Scientist: The target is a bacteriocin immunity protein from Streptococcus: MMRNEFRERVEQLLQQKEINENSELSHLFRLAIQNLDRNEKYQTVMANLSQGLSLYLMTHHYQAPKSVIDFGLWIAKAPSQERGRLAFLQMLAQTLQGFR

The starting nanobody, numbered sequentially along its chain, is: QVQLQESGGGLVQAGGSLRLSCAASGSISDIIVLGWYRQAPGKQRELVAAIISDGSLEYANSVKGRFTISRDNAANTVYLQMNSLKPEDTAVYYCNVVRYGDTGYQKAYWGQGTQVTVSS

Here is the predicted structure of the unmutated complex.
Amino acid sequence: MMRNEFRERVEQLLQQKEINENSELSHLFRLAIQNLDRNEKYQTVMANLSQGLSLYLMTHHYQAPKSVIDFGLWIAKAPSQERGRLAFLQMLAQTLQGFR
Amino acid sequence: QVQLQESGGGLVQAGGSLRLSCAASGSISDIIVLGWYRQAPGKQRELVAAIISDGSLEYANSVKGRFTISRDNAANTVYLQMNSLKPEDTAVYYCNVVRYGDTGYQKAYWGQGTQVTVSS
Repeated sequence: MMRNEFRERVEQLLQQKEINENSELSHLFRLAIQNLDRNEKYQTVMANLSQGLSLYLMTHHYQAPKSVIDFGLWIAKAPSQERGRLAFLQMLAQTLQGFR
Repeated sequence: QVQLQESGGGLVQAGGSLRLSCAASGSISDIIVLGWYRQAPGKQRELVAAIISDGSLEYANSVKGRFTISRDNAANTVYLQMNSLKPEDTAVYYCNVVRYGDTGYQKAYWGQGTQVTVSS
């Protein structure tokens, strides 16, 4: 995953209505851009954003807008994210409906 | 609504093979993840294999090289080919689908599970 592609995807997310109208999500993505602009390490910015998105899922019944889920799947493909990838997939399997 | 039905479980000797099937009824458009999970007695349910919406495949480290996940879109079915089975693969295996519903939020659907028992 390249720094420029990560930035472009975050900027595209911030242009979408479902993100712009969600203060929690828009804050997370804007913070990522601000930290890239401050020359923080790309991997640190990515990890912090992933953590914030994971917290968002846990506090919203493991549901998020489609663009956020698609972004999470894309970021999880990075080789350095293998541990987080399995955890993210397991979070997506959570539901308000129980299973036995 | 999506209903999932697993089949193909059973008793098999170590080193053997089984093929699990998961037939889906209802709409499976807008799929995010198609997955197989397993749960052994006294353990947490764990991801075994998944097909992700971009076509990529994920496997648990313990099954890489031995298990293969696949799908047949025409038959609305997902499969798990399990080769070189070991006693530690003994578990109830669950099919899982994560998709977007009509409301735009994702939902997870689970089957009832199929028992796989691998004897030494």

Every structure and outcome here is computed rather than measured, with effects judged by how a model rates the interface.

Round 1 makes S56Q in CDR2 and Q106K in CDR3. What happens?

Colleague: The starting design has no reliable placement on the target, so neither original residue has known partners. The pair is disfavored by the calculation. The variant is equally hard to place, leaving no contacts to explain why.

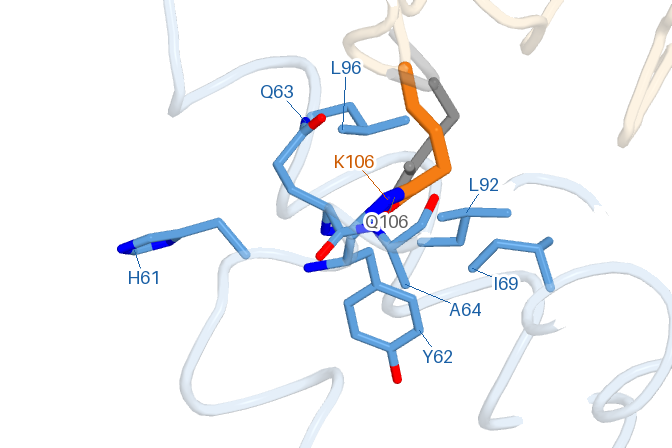
Q106K is shown with target Q63, I69 and L96, the old side chain in gray, the new in orange and the target in blue. Here and below, any dashes link polar atoms that lie close in one sampled model; a bond that most other predictions lack is treated as absent in the text.

Scientist: Round 2 tries I52V and Y59F, both in CDR2 and also without known partners.

Colleague: Predicted affinity increases, making this the incumbent. A binding pose emerges, with V52 against target L73 and L89, and F59 grazing target L86. Losing a methylene and a hydroxyl may suit these leucines, though I can't separate the two effects.

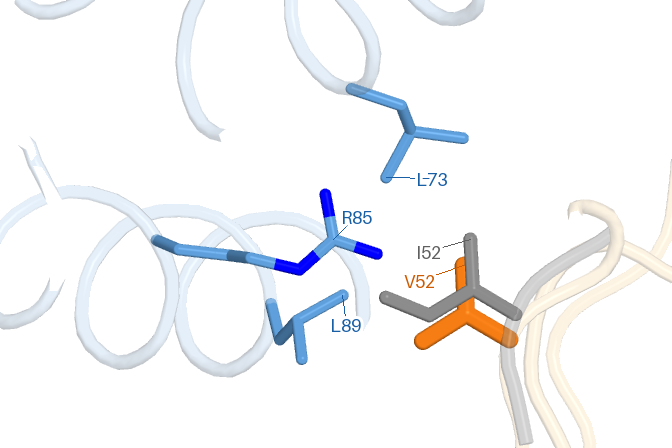
I52V is shown with target L73, R85 and L89.

Scientist: Round 3 replaces that valine with V52E and adds N96V in CDR3, where the asparagine brushes target A93.

Colleague: The calculation strongly disfavors them, and the pose becomes uncertain. Burying a carboxylate against leucines is plausibly costly, but N96V could contribute too.

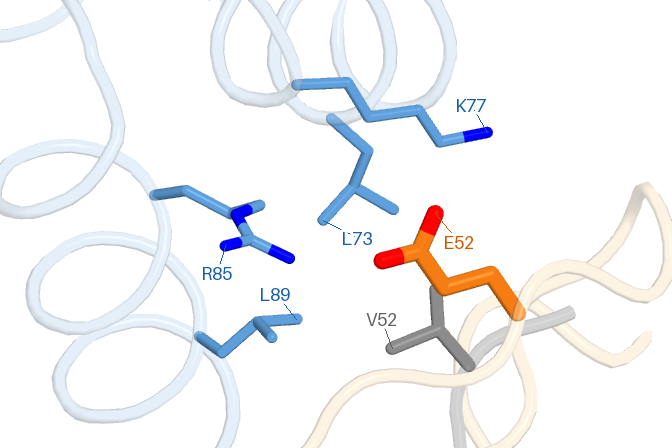
V52E is shown with target L73, K77, R85 and L89.

Scientist: Round 4 is E58V with F59W, in CDR2. E58 forms a salt bridge with target R85 and lies against target L89, while F59 has its light contact with target L86.

Colleague: Predicted affinity is essentially unchanged, so the incumbent stays. V58 rests on both of the glutamate's partners, W59 finds no lasting contact, and framework L47 gains target L86. The salt bridge looks dispensable here, unless the added nonpolar contact offsets its loss.

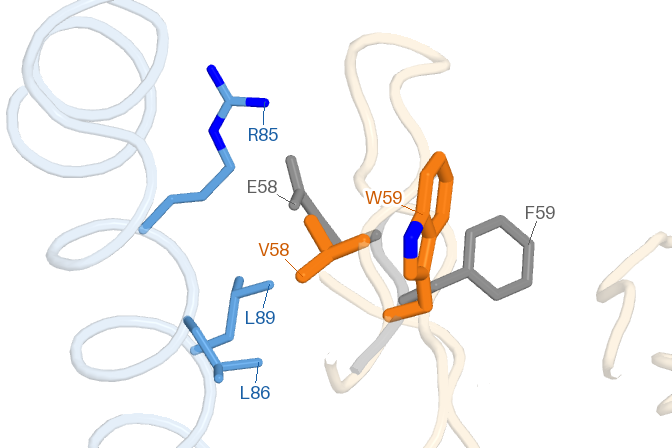
E58V and F59W are shown with target R85, L86 and L89.

Scientist: In round 5, S53N changes a CDR2 serine that skims target L73, and A108V a CDR3 alanine that sits against target A93.

Colleague: This pair is favored by the calculation and carried forward. Both residues keep their partners, and the binder's G104 gains a backbone-to-backbone hydrogen bond with target K66. Valine may fill the space beside the target alanine better and help seat CDR3, although neither mutation is tested alone.

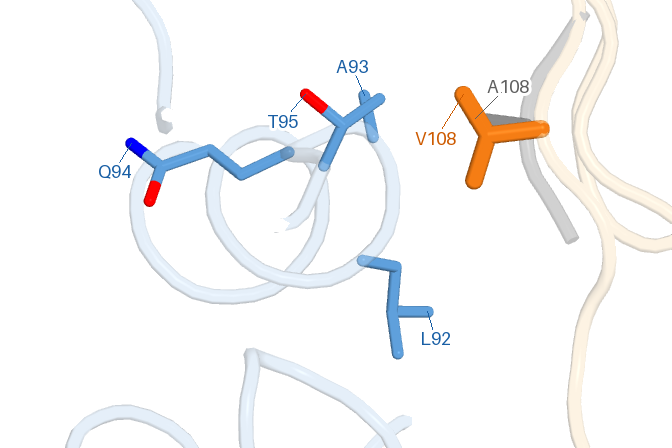
A108V is shown with target L92, A93 and Q94.

Scientist: Round 6 combines the reversion F59Y, beside target L86, with Y100F and Q106W in CDR3. Y100 hydrogen-bonds to target D70 and leans on target K66 and I69. Q106 hydrogen-bonds to the backbone of target Y62 and A64, and touches target Q63 and I69.

Colleague: Predicted affinity decreases sharply, and the model can no longer place the nanobody with confidence. Phenylalanine lacks tyrosine's hydrogen-bonding hydroxyl, tryptophan may crowd the target loop, and one round 2 mutation is undone. Any of these could matter.

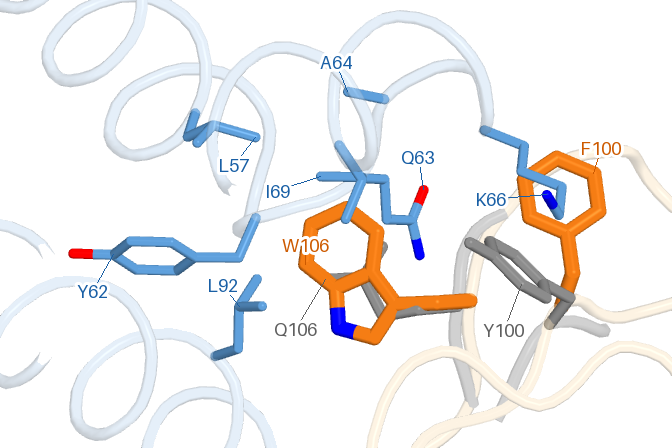
Q106W and Y100F are shown with target Y62, Q63, A64, K66 and I69.

Scientist: Round 7 stays within CDR3: T103D, Q106L and V108L. T103 has no stable partner, Q106 holds that target loop, and V108 meets target A93.

Colleague: Predicted affinity increases, and all three enter the incumbent. L106 lies against target I69 and L96, its backbone hydrogen-bonding to target Q63. L108 spans target A93 and L96, while D103 stays unengaged. The leucines plausibly build a hydrophobic cluster, though the gain belongs to the trio.

The wider interface shifts too. The binder's I32 reaches target K66, N53 hydrogen-bonds to target D70, and Y100 to the backbone of target A64. Framework Y37 and L47 lose contacts with target Q90, and V52 loosens from target L89.

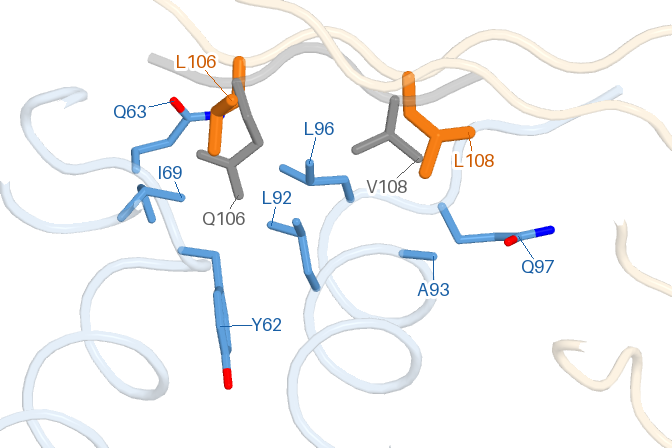
Q106L and V108L are shown with target Q63, I69, A93 and L96.

Scientist: What about V52S and F59H in round 8? V52 now only brushes target L73, R85 and L89, and F59 still grazes target L86.

Colleague: They are heavily disfavored by the calculation. S52 hydrogen-bonds to target R85, H59 keeps the light contact, and the binder's E58 regains its salt bridge. However, I32 leaves target K66, and L106 loses its backbone bond. Extra polar bonds apparently don't make up for the weaker hold elsewhere and the loss of nonpolar side chains near the target leucines.

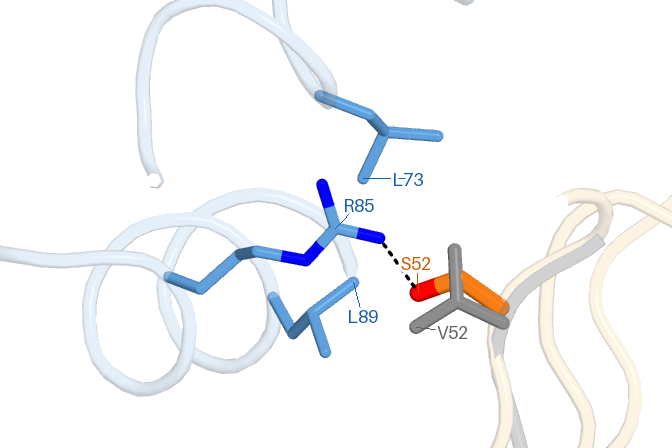
V52S is shown with target L73, R85 and L89.

Scientist: Round 9 brings S56W and F59V. S56 hydrogen-bonds to target R85, and F59 is as before.

Colleague: Predicted affinity decreases steeply, with no dependable pose left. Tryptophan removes the serine hydroxyl and may be too bulky there, though the smaller residue at binder position 59 could share the blame.

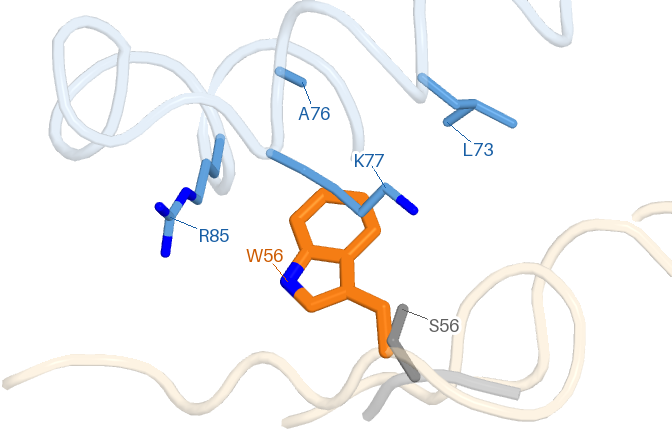
S56W is shown with target L73, K77 and R85.

Scientist: Round 10 pairs I32L in CDR1 with L106T. I32 rests on target K66 and I69, and L106 contacts target Q63, I69 and L96.

Colleague: The calculation disfavors this pair. L32 only skims target I69 and D70. T106 hydrogen-bonds to the backbone of target Y62 and keeps target L96, but loses its other partners. Both positions loosen from target I69, which may outweigh the new contacts of binder Y100 with that isoleucine and V98 with target L92.

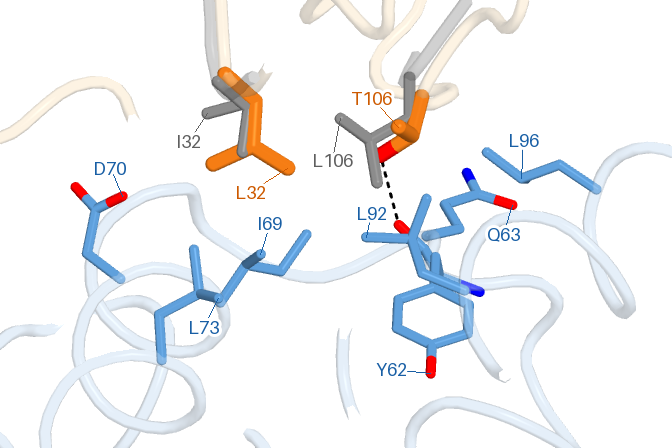
L106T and I32L are shown with target Y62, I69, D70 and L96.

Scientist: Round 11 has V33T in CDR1, where valine contacts target L89, and R99G in CDR3, where arginine has no steady partner.

Colleague: Predicted affinity increases, giving a new incumbent. T33, shaped much like valine, keeps target L89, and G99 has no partner either. The gains appear elsewhere: binder D30 meets target K66, and binder V98 and L106 meet target L92. Glycine may let CDR3 settle closer, but that is an inference, and V33T may contribute.

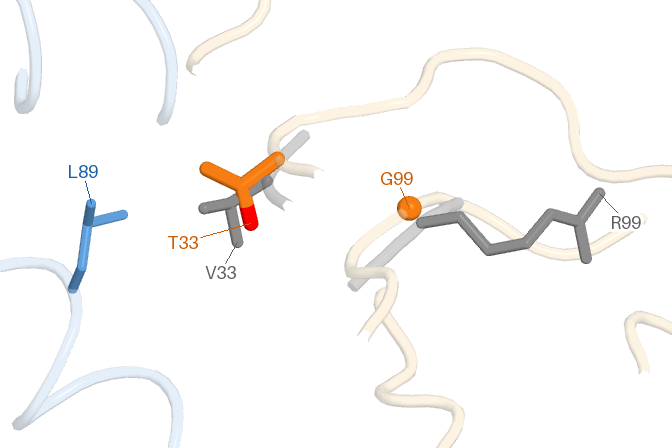
V33T and R99G are shown with target L89.

Scientist: Round 12 tries E58Y and F59W. E58 now lies along target R85, and F59 remains at the edge of target L86.

Colleague: There is a large decrease in predicted affinity. Y58 hydrogen-bonds to target R85 and reaches target L89, while W59 is unengaged. Meanwhile, binder T33 loses target L89, Y105 loses target Q63, and L106 loses target L92. F59W is tolerated in round 4, so I suspect the tyrosine, or two bulky neighbors together, although the background also differs.

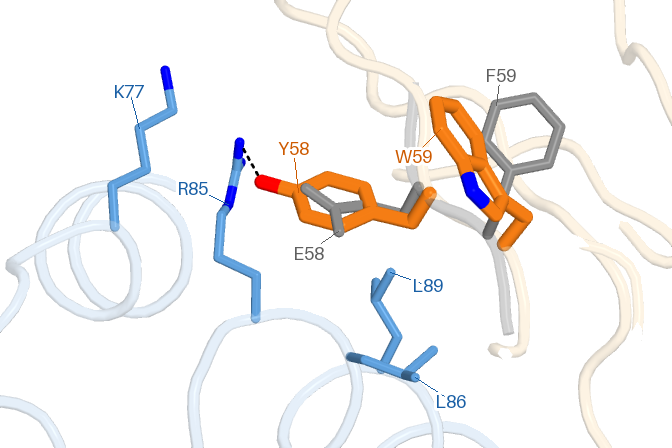
E58Y and F59W are shown with target R85, L86 and L89.

Scientist: Round 13 restores two starting residues through V52I and L108A. V52 lightly contacts target L73 and R85, and L108 covers target A93 and L96.

Colleague: The calculation rates it about level, and the incumbent is retained. I52 rests on target R85 and L89, while A108 keeps only target L96. Binder L106 loses target L92, but Y37 and Y100 gain hydrogen bonds to the target backbone. Gains and losses may cancel. Evidently neither V52 nor L108 is indispensable in this background.

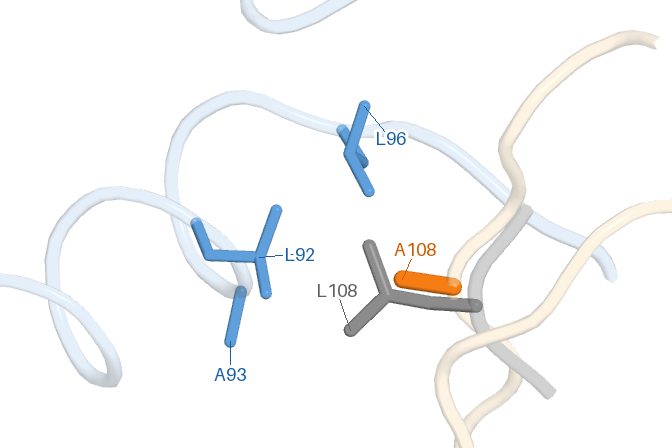
L108A is shown with target L92, A93 and L96.

Scientist: Round 14 makes D54E and L108F. D54, in CDR2, forms salt bridges with target K77 and R85, and L108 again starts against target A93 and L96.

Colleague: The pair is strongly disfavored by the calculation, and confidence in the pose is lost. The charge is preserved, so geometry is the likelier problem. Glutamate may overreach, or the aromatic ring may not fit where alanine, valine and leucine do.

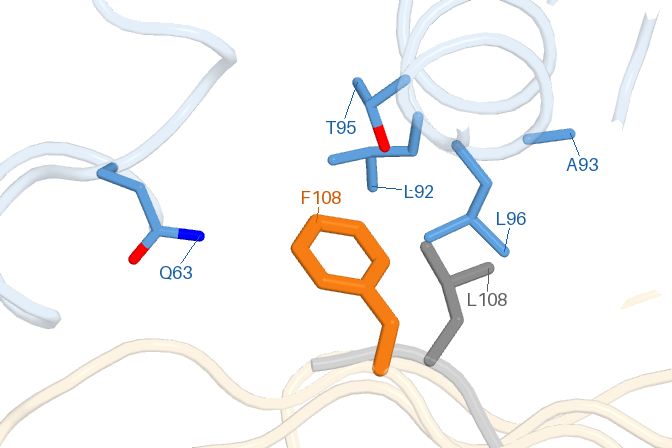
L108F is shown with target L92, A93 and L96.

Scientist: In round 15, D30Y replaces the CDR1 residue against target K66, and S56R the serine bonded to target R85.

Colleague: Predicted affinity decreases. Y30 keeps target K66 and hydrogen-bonds to target D70, but R56 puts a positive charge beside target K77 and R85. That repulsion is a plausible cause, despite a renewed salt bridge from binder E58. Binder I32 and Y105 also lose contacts.

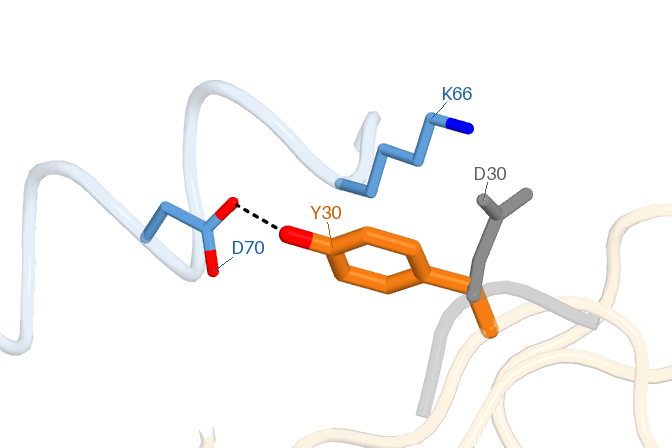
D30Y is shown with target K66 and D70.

Scientist: Round 16 introduces I32P and Y100R. I32 lies on target K66 and I69. Y100 rests on target K66 and hydrogen-bonds to the backbone there and at target A64.

Colleague: The calculation disfavors this by a wide margin and yields no trustworthy pose. Proline could distort CDR1, while arginine trades an aromatic ring for a positive charge near the target lysine. Either could undermine this patch.

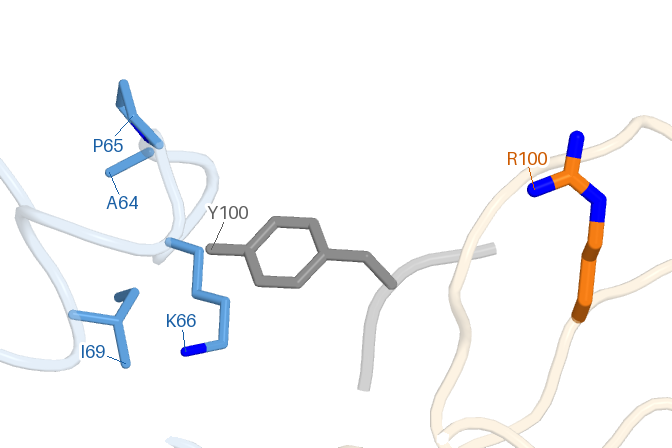
Y100R, laid onto the earlier design's pose, is shown with target A64, P65, K66 and I69.

Scientist: Round 17 is A50I with D54K, in CDR2. A50 just reaches target L89, and D54 pairs with target K77 and R85.

Colleague: Predicted affinity decreases greatly. I50 makes fuller contact with target L89, as does binder E58, which also forms its salt bridge. But K54 has no lasting partner, T33 loses target L89, and L106 loses target L92. Reversing the charge beside basic target residues is the likely cost, though the isoleucine might also displace T33.

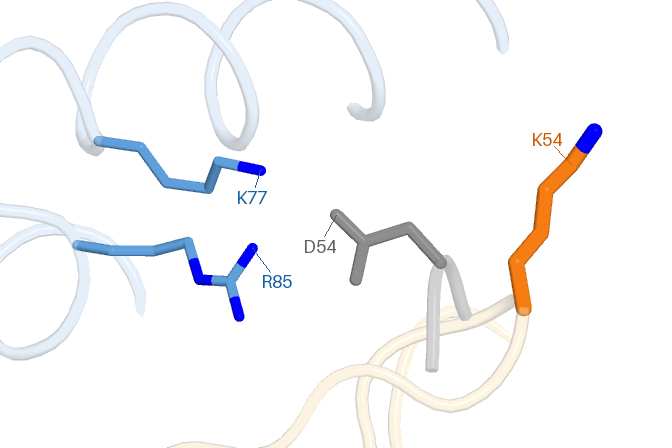
D54K is shown with target K77 and R85.

Scientist: Which design comes out best overall?

Colleague: The round 11 incumbent, carrying V33T, I52V, S53N, Y59F, R99G, T103D, Q106L and A108L. Its predicted affinity is far above the start's, and its modelled interface is moderately confident. Its sequence is: QVQLQESGGGLVQAGGSLRLSCAASGSISDIITLGWYRQAPGKQRELVAAIVNDGSLEFANSVKGRFTISRDNAANTVYLQMNSLKPEDTAVYYCNVVGYGDDGYLKLYWGQGTQVTVSS

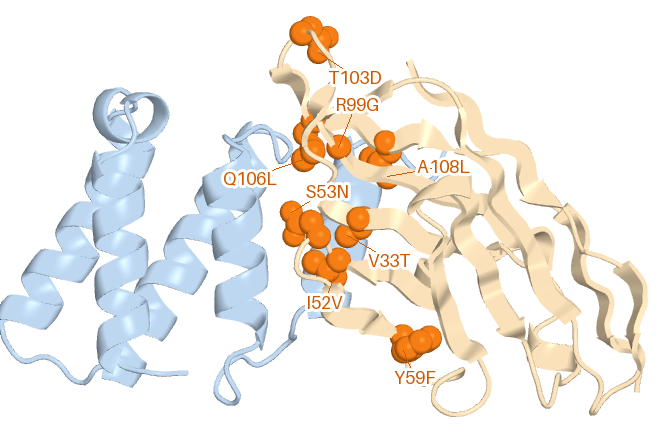
The final complex shows the target in pale blue and the binder in pale orange, with side chains that differ from the start as orange spheres.

Scientist: So what does this target want from a binder?

Colleague: The predictions favor nonpolar coverage of target I69, L86, L89, L92, A93 and L96. Binder I32, L47, V98, L106 and L108 supply aliphatic side chains, assisted by T33 and Y37. Position 108 accepts small to medium aliphatic residues, and position 52 valine or isoleucine. Framework R45 and W110 extend the interface to target F99 and G98.

Around that surface, the predictions favor matched polar groups from the binder: a short acid at 54 for target K77 and R85, serine at 56 for target R85, asparagine at 53 for target D70, and tyrosine at 100 for the backbone of target A64 and K66.

Because the mutations come in groups, the cautions are inferences. The calculation argues against positive charge at binder positions 54, 56 and 100, polar residues at 52, proline at 32, and bulky aromatics at 56, 58, 106 and 108. It also disfavors variants that gain a hydrogen bond while loosening their hold on target I69, L89 or L92.